The target is the cyclin-dependent kinases regulatory subunit from Sarcopterygii.

Target sequence: MAHKQIYYSDKYCDENYEYRHVMLPRELSKQVPKTHLMTEEEWRRLGVQQSLGWVHYMIHEPEPHILLFRRPLPKGQQK

Starting antibody Fv, with its heavy chain (HC) and light chain (LC) each numbered sequentially: VH: QVQLVQSGAEVKKPGASVKVSCKAFGYTFTDYLMHWVRQAPGQGLEWVGWILPRINVANYAQKFQGRVTMTRDTSISTAYMELSRLRSDDTAVYYCARSGLRGKALDIWGQGTMVTVSS VL: DIQMTQSPSSVSASVGDRVTIACRASESVQTALNWYQQRPGKAPQLLIYAADSLQSGVPSRFSGSGSGTDFTLTINSLQPEDFATYYCQQGFTMRLTFGGGTKLEIK

Structure prediction before any mutation:
């Protein structure tokens, strides 16, 4: 069965990072740890597919099934 | 109980800047997006952008990129929108409005702040 | 950015009528489609979120339907207080967009 309804937001940026959030369907959201930020291996195991460098950087308390990711901006775009 | 209260009306000349405030009551300010939406007289709603107060990251409509800055002060649960290089067609009521991340429904709105740009 | 097209731009109807307002997105927004009512001189108010979910405090004569690109707002048994302008809005992408609005005039 394909990973239906995993939604990947467009990116948004500040001076140093690009950001994205990923919305999990209900069945997958029950597997999200409530007590720690996920490693790359952990969120890939949930079915999240994205390029290298993305870090699960905080838990979104009101909607914990929404995973918040960031990574450093490419060289020449930082600052 | 949950409400957004905005700063008062502003009259500005072309080329100036305006900064509108929006104070949140009755909920955890840092847990929700704060949007700004404007409405020119007799016109529809136009989304300006949002800020995520917890991490101070903003996203703007393409039309306003380079002219708008959204900030916040979490110690007083207040969001700000600053629009620079004002033109007469920036005359509008500016609303703040709250949403979650899923579906971004704007469930709580401020009362609006009239900004008039005239020479 | 996703374009939102509302139709009609205005409609006149009588108390008791059923009114349907359409909203079309230029690409799929799944169910991230919200409806607002704006009475003259007032801030907009959320009516429907997630395409078909009624916001707390909104009368049951309002309903929403659709998914993907085609959405409708329906008002059953129109009341005098429903004189207002109605907007759809997609919240699927990071840059929100609104429809152009539908002005509902009560005869």
């Amino acid at each position: 069965m394909a990973h239906k309804q995993i939604y990947y937001s467009d990116k948004y940026c500040d001076e140093n990072y690009e950001y994205r959030h990923v919305m999990l369907p209900r069945e997958l959201s029950k597997q999200v740890p409530k007590t720690h930020l996920m490693t790359e291996e952990e969120w890939r195991r949930l079915g999240v597919q994205q390029s290298l460098g993305w870090v699960h950087y905080m838990i979104h308390e009101p909607e914990p099934h929404i995973l918040l990711f960031r990574r450093p901006l490419p060289k020449g775009q930082q600052k | 109980q949950v409400q957004l209260v905005q700063s008062g009306a502003e009259v500005k000349k072309p080329g100036a800047s305006v900064k509108v405030s929006c104070k949140a009551f009755g909920y955890t300010f840092t847990d929700y997006l704060m949007h700004w939406v404007r409405q020119a007289p007799g016109q529809g709603l136009e989304w300006v952008g949002w800020i995520l107060p917890r991490i101070n990251v903003a996203n703007y409509a393409q039309k306003f990129q380079g002219r708008v800055t959204m900030t916040r002060d979490t110690s007083i649960s207040t969001a700000y929108m600053e629009l620079s290089r004002l033109r007469s067609d920036d005359t509008a009521v500016y609303y703040c409005a709250r949403s979650g991340l899923r579906g971004k429904a704007l469930d709580i709105w401020g009362q609006g702040t009239m900004v008039t740009v005239s020479s | 950015d996703i374009q939102m097209t509302q139709s009609p731009s205005s409609v006149s109807a009588s108390v008791g009528d059923r009114v349907t307002i359409a909203c079309r997105a230029s690409e799929s927004v799944q169910t991230a489609l919200n409806w607002y009512q704006q009475r003259p001189g007032k801030a907009p108010q959320l009516l429907i979120y997630a395409a078909d979910s009624l916001q707390s405090g909104v009368p049951s004569r309002f309903s929403g339907s659709g998914s993907g690109t085609d959405f409708t707002l329906t008002i059953n048994s129109l009341q005098p207080e429903d004189f207002a302008t109605y907007y759809c809005q997609q919240g699927f992408t990071m840059r929100l967009t609104f429809g152009g609005g539908t002005k509902l005039e009560i005869k």

All the structures and binding outcomes here come from computation, and none has been measured.

## Round 1: HC D31I

The swap HC D31I ranks worse than the starting design, which remains the reference, meaning the best design so far. HC Asp31 sits in CDR-H1 and rests against target Pro62, and isoleucine does the same. The contacts don't explain the drop, though trading a charged side chain for a greasy one may carry a cost when it finds nothing new to touch.

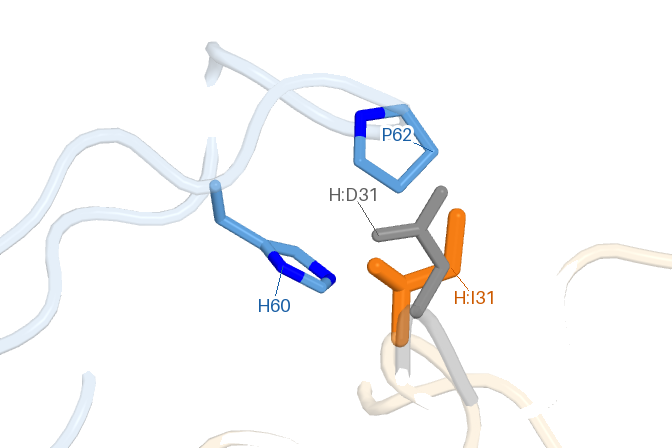
HC D31I beside target His60 and Pro62, with the old side chain in gray, the new one in orange and the target's residues in blue. Each close-up shows one of several predicted models, with close polar atoms joined by dashes; the description keeps to bonds found in a majority of the models.

## Round 2: HC V57I and LC F92R

With HC V57I and LC F92R together, the antibody is predicted to bind more weakly, and neither swap is kept. In the reference, HC Val57 in CDR-H2 nestles against target Tyr12, Asp14 and Tyr19. LC Phe92 in CDR-L3 lies against target Tyr7 and also makes a backbone hydrogen bond to it.

The variant cannot be placed reliably on the target, so its contacts are unknown. Isoleucine might crowd a snug site, or arginine might be a poor substitute for an aromatic ring, but the two effects can't be separated.

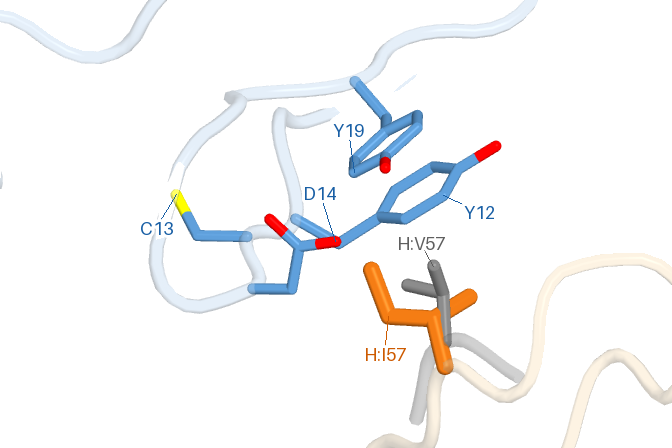
HC V57I with target Tyr12, Cys13, Asp14 and Tyr19.

## Round 3: HC D31S and HC R102F

Pairing HC D31S with HC R102F leaves the ranking about the same, so the reference stands. HC Ser31 keeps the contact with target Pro62. In CDR-H3, HC Arg102 leans on target Met23, with a hydrogen bond to His65 and a backbone hydrogen bond to Glu63. Phenylalanine gives up those bonds and settles against target Tyr7, Met23 and Ile66. This looks like an even trade of polar bonds for nonpolar contact, although the two swaps could also be offsetting each other.

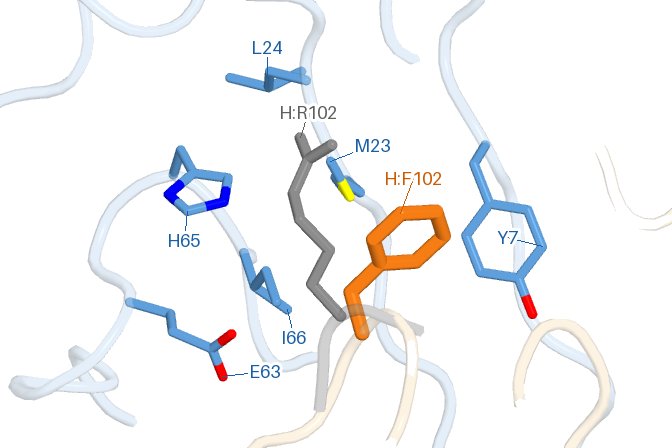
HC R102F among target Tyr7, Met23, Glu63, His65 and Ile66.

## Round 4: HC D31T and HC L101I

The combination of HC D31T and HC L101I ranks far worse and is dropped. In the reference, HC Asp31 meets only target Pro62, while HC Leu101 in CDR-H3 tucks among target His21, His60 and Ile66 and makes a backbone hydrogen bond to Glu63.

There is no trustworthy model of the new complex. Isoleucine is as large as leucine but branches closer to the backbone, which could spoil the fit. The threonine may share the blame.

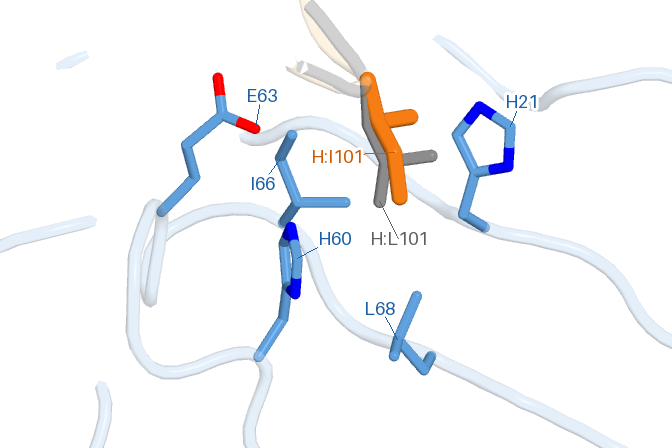
HC L101I with target His21, His60, Glu63, Ile66 and Leu68.

## Round 5: HC L101Y

On its own, HC L101Y is expected to hurt binding, so leucine stays. How the variant sits on the target is uncertain, but this time the loss belongs to a single position. A plausible reading is that the space among target His21, His60 and Ile66 suits a compact aliphatic side chain better than a long, flat ring tipped with a hydroxyl.

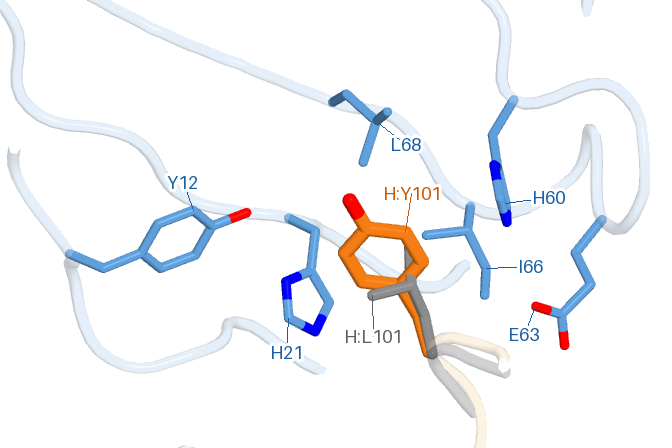
HC L101Y with target Tyr12, His21, His60, Ile66 and Leu68.

## Round 6: HC R102S

The design carrying HC R102S is predicted to bind more tightly and becomes the reference. Serine keeps the backbone hydrogen bond to target Glu63, while losing arginine's contact with Met23 and its hydrogen bond to His65.

Lost contacts don't explain a gain. Perhaps, in this setting, arginine's interactions fail to repay the cost of pinning down a long, charged side chain and stripping away some of its water.

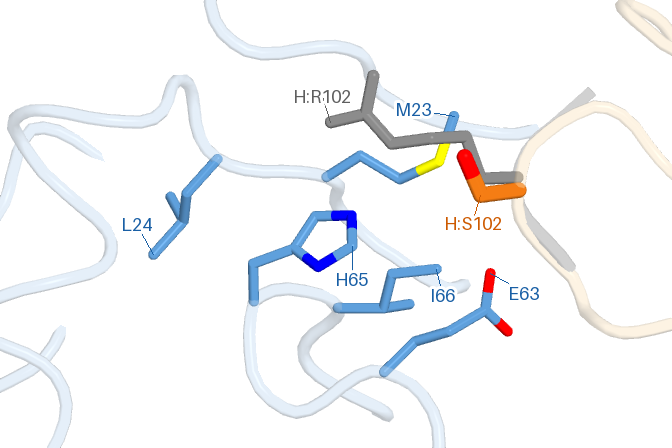
HC R102S near target Met23, Glu63, His65 and Ile66.

## Round 7: LC A32F

Next comes LC A32F, which ranks better and is carried forward. LC Ala32 in CDR-L1 has no lasting contact with the target, whereas phenylalanine reaches target Tyr7 and Met23. An aromatic ring is a good partner for both a tyrosine ring and methionine's polarizable sulfur, so the gain probably comes from covering surface that alanine is too short to reach.

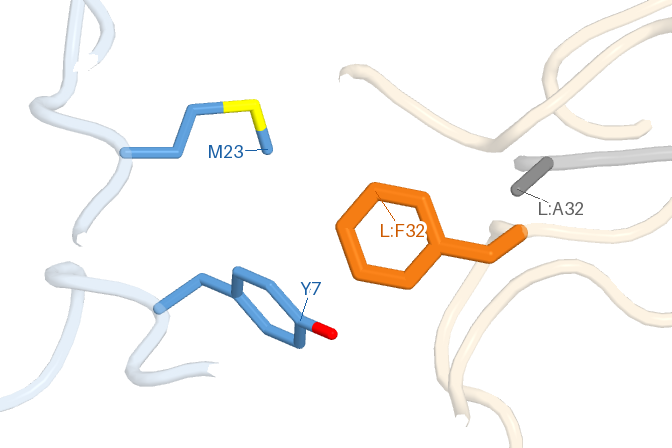
LC A32F with target Tyr7 and Met23.

## Round 8: HC L52F and HC S102L

Together, HC L52F and HC S102L are superior by the score, and both join the reference. In CDR-H2, HC Leu52 has no consistent partner, but phenylalanine there presses against target Met58 and Leu68. HC Leu102 trades serine's backbone bond to target Glu63 for contact with Tyr7, His21, Met23 and Ile66.

Other residues adjust too. HC Leu101 shifts from target Ile66 to Leu68, and LC Met94 gains a backbone hydrogen bond to target Asp10. Broader nonpolar coverage is the likely benefit, though this round alone can't say which swap supplies it.

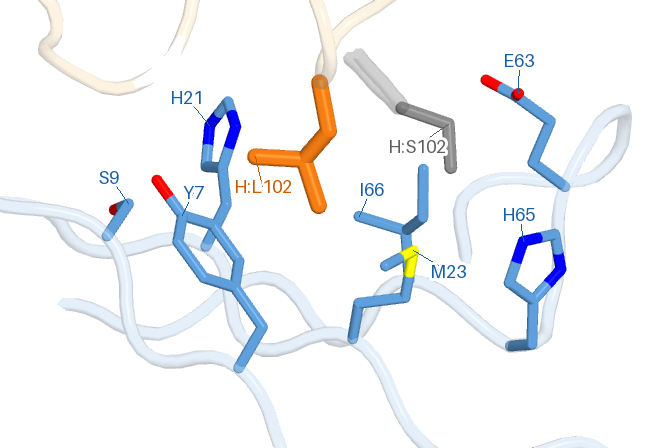
HC S102L among target Tyr7, His21, Met23, Glu63 and Ile66.

## Round 9: HC A58T and HC L102S

A variant with HC A58T and HC L102S ranks about level with the reference and does not replace it. HC position 58, in CDR-H2, only grazes target Cys13 as either alanine or threonine. HC Ser102 gives up leucine's nonpolar contacts and recovers the backbone bond to target Glu63.

Elsewhere, HC Tyr32 picks up target Pro62 and HC Leu101 moves from target Leu68 back to Ile66. HC Val57 loses target Tyr12, and LC Met94 loses its bond to target Asp10. Since the ranking holds without HC Leu102, HC Phe52 may be the more important part of the previous gain.

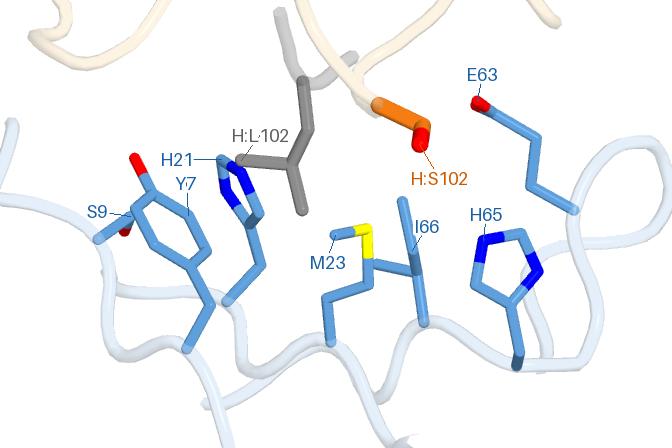
HC L102S among target Tyr7, His21, Met23, Glu63 and Ile66.

## Round 10: HC A58T

Taken alone, HC A58T is predicted to bind worse, and alanine is retained. The residue still just brushes target Cys13, but HC Phe52 and HC Leu101 both lose target Leu68, and HC Leu102 loses target His21. The branched threonine may nudge CDR-H2 and change how the antibody sits. The result also hints that HC Ser102 makes up for a threonine penalty in round 9.

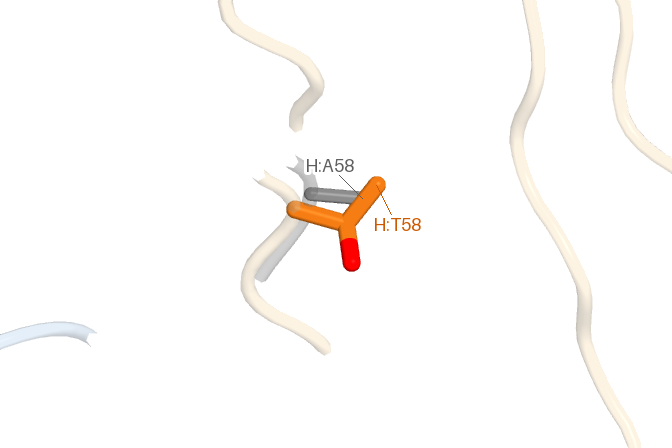
HC A58T, with no target residue near enough to be drawn.

## Round 11: HC N59M and HC L101S

Predicted binding is far weaker with HC N59M and HC L101S, so both are discarded. In CDR-H2, methionine turns the glancing touch of HC Asn59 on target Tyr12 into a proper contact. HC Leu101 in the current reference fits against target His21, His60 and Leu68, with a backbone hydrogen bond to His21. Serine instead hydrogen-bonds to target His60, makes a backbone bond to Glu63 and touches Ile66.

Those polar bonds probably can't replace a well-buried leucine. That fits the earlier swaps at HC position 101, although the methionine's effect isn't isolated.

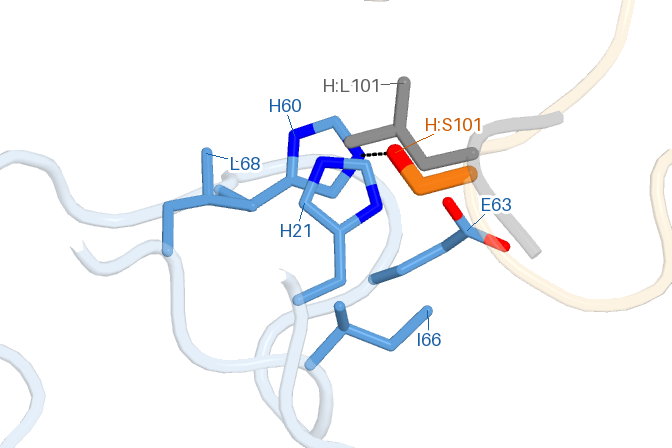
HC L101S with target His21, His60, Glu63, Ile66 and Leu68.

## Round 12: HC W50Y

HC W50Y exchanges one aromatic residue for another in CDR-H2, and it ranks far worse. Tryptophan, which stays in the reference, lies against target Tyr12, while the smaller tyrosine hardly reaches it. HC Phe52 also loses target Met58 and Leu68, and HC Leu101 slips from target Leu68 to Ile66. The broad indole ring therefore seems both to contact the target and to support the arrangement of other interface residues.

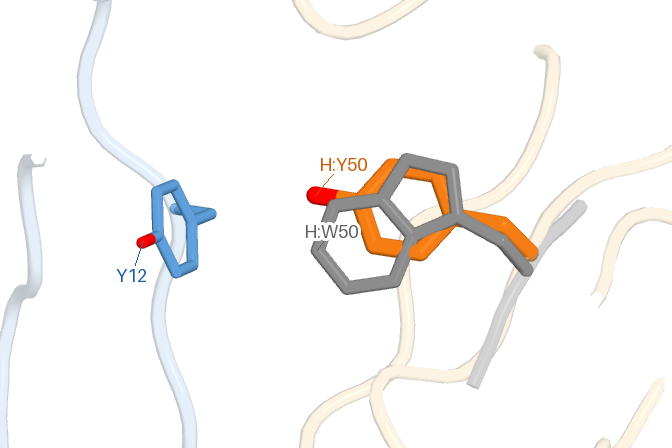
HC W50Y beside target Tyr12.

## Round 13: HC L101G

The single swap HC L101G is far inferior by the score and is not kept. Glycine removes the side chain that meets target His21, His60 and Leu68, and it makes the backbone more flexible. The variant has no dependable modelled position, so an empty pocket and a looser CDR-H3 are only inferences. Still, with no second swap involved, this is strong evidence that the predicted binding relies on HC Leu101.

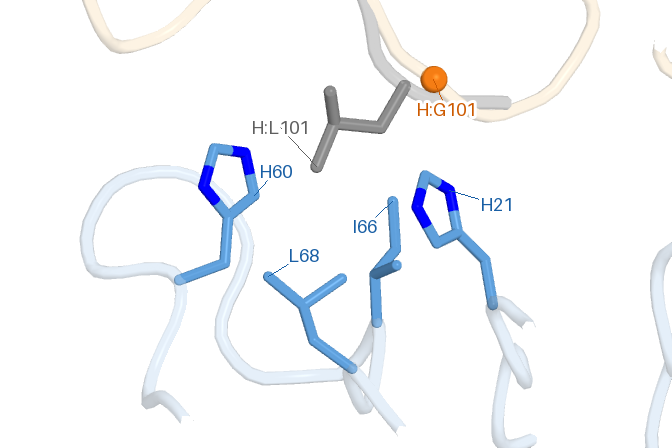
HC L101G, with the variant laid onto the reference's pose, near target His21, His60, Ile66 and Leu68.

## Round 14: HC A58T and HC G103S

Combining HC A58T with HC G103S is expected to hurt, and the reference is unchanged. HC Thr58 skims target Cys13 as alanine does, and HC position 103 in CDR-H3 makes no stable target contact as glycine or serine. Nearby, HC Leu102 loses target His21 and Ile66, while HC Leu101 exchanges target Leu68 for Ile66. Because the threonine ranks worse by itself, the serine need not be harmful, but it offers no rescue.

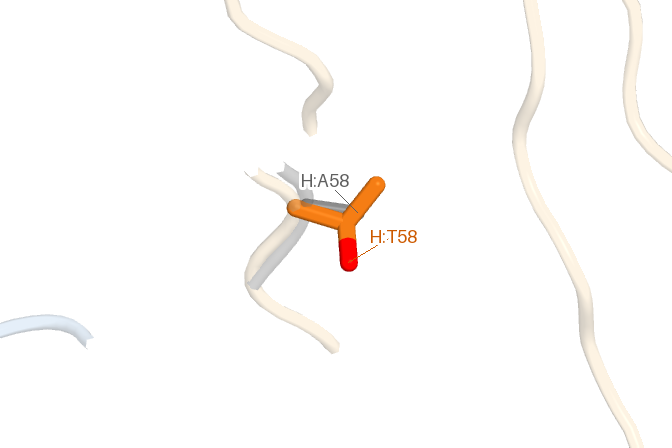
HC A58T in this paired variant, with no target residue close enough to appear.

## Round 15: HC L102R

Restoring arginine with HC L102R makes little difference to predicted binding, so leucine remains. Arginine keeps target Met23 and makes the backbone bond to Glu63, but lets go of Tyr7, His21 and Ile66. HC Leu101 again moves from target Leu68 to Ile66.

Arginine ranks below serine in round 6, yet matches leucine here. The phenylalanines added since then may make this position less decisive, though the contacts don't settle the matter.

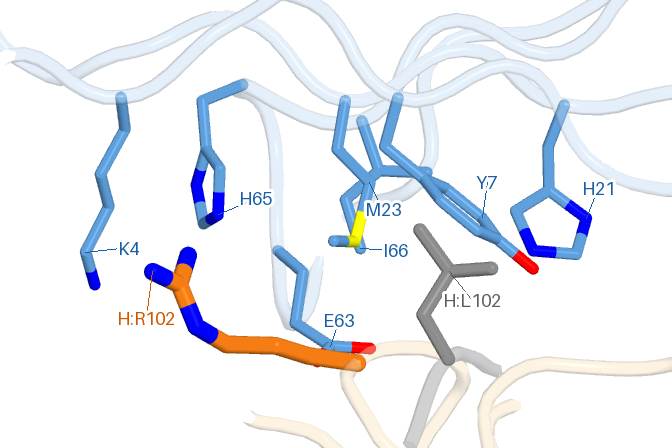
HC L102R with target Tyr7, His21, Met23, Glu63, His65 and Ile66.

## Round 16: HC F52R and HC N59Y

With HC F52R and HC N59Y, the design ranks worse, and neither swap is adopted. HC Arg52 forms hydrogen bonds to target Tyr12 and Tyr57 in place of phenylalanine's contacts with Met58 and Leu68. HC Tyr59 meets target Tyr12 more fully than asparagine does, while LC Met94 loses its backbone bond to target Asp10 and its contact with His21. Uncovering the nonpolar patch at target Met58 and Leu68 is a plausible cost, but either swap could be responsible.

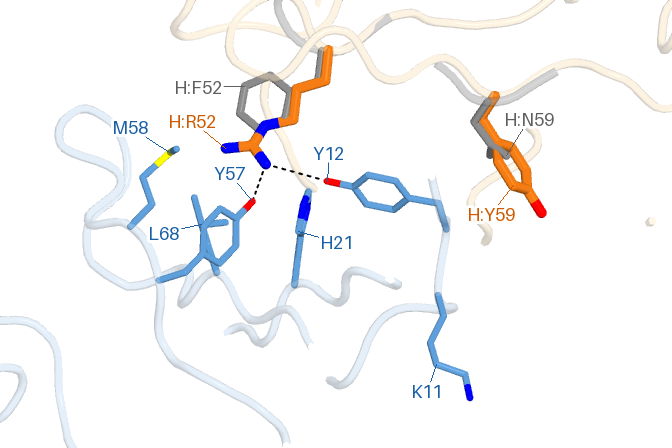
HC F52R and HC N59Y with target Tyr12, His21, Tyr57, Met58 and Leu68.

## The best design

The reference from round 8 is the best overall. It differs from the start by HC L52F, HC R102L and LC A32F, ranks far better, and has a confidently predicted interface.

Its sequence: VH: QVQLVQSGAEVKKPGASVKVSCKAFGYTFTDYLMHWVRQAPGQGLEWVGWIFPRINVANYAQKFQGRVTMTRDTSISTAYMELSRLRSDDTAVYYCARSGLLGKALDIWGQGTMVTVSS VL: DIQMTQSPSSVSASVGDRVTIACRASESVQTFLNWYQQRPGKAPQLLIYAADSLQSGVPSRFSGSGSGTDFTLTINSLQPEDFATYYCQQGFTMRLTFGGGTKLEIK

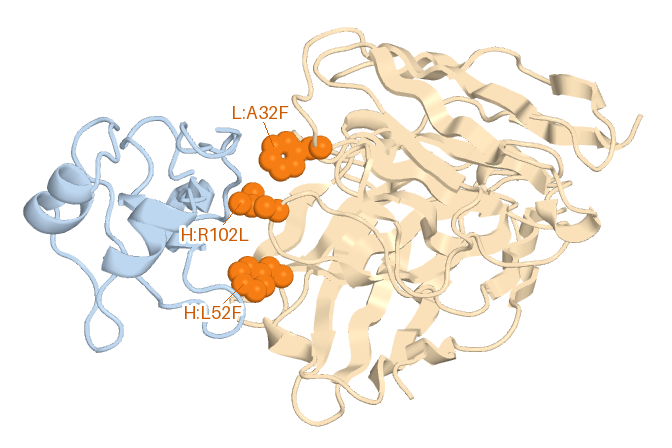
The whole final complex, with the target in pale blue, the antibody in pale orange and the side chains that differ from the start as orange spheres.

## What this target wants

The predictions favor a binder that covers the target's aromatic and nonpolar surface with well-fitted hydrophobic side chains. The clearest needs are leucine at HC position 101, against target His21, His60 and Leu68, and tryptophan at HC position 50, against target Tyr12. Phenylalanine is favored at LC position 32, over target Tyr7 and Met23, and probably at HC position 52, over target Met58 and Leu68.

Around them, HC Val57 meets target Tyr12, Asp14 and Tyr19, while LC Phe92 and LC Met94 add packing and backbone hydrogen bonds at target Tyr7 and Asp10, respectively. None of these is varied alone, so their exact needs are less certain. HC position 102 is more forgiving, with leucine, serine and arginine each appearing in designs that rank about equally.

The models argue against shrinking HC Leu101 or replacing it with tyrosine, putting a smaller ring at HC position 50, and introducing isoleucine at HC position 31 or threonine at HC position 58. Variants that trade hydrophobic contact at HC position 52 or 101 for new hydrogen bonds also rank worse, although each carries a second swap.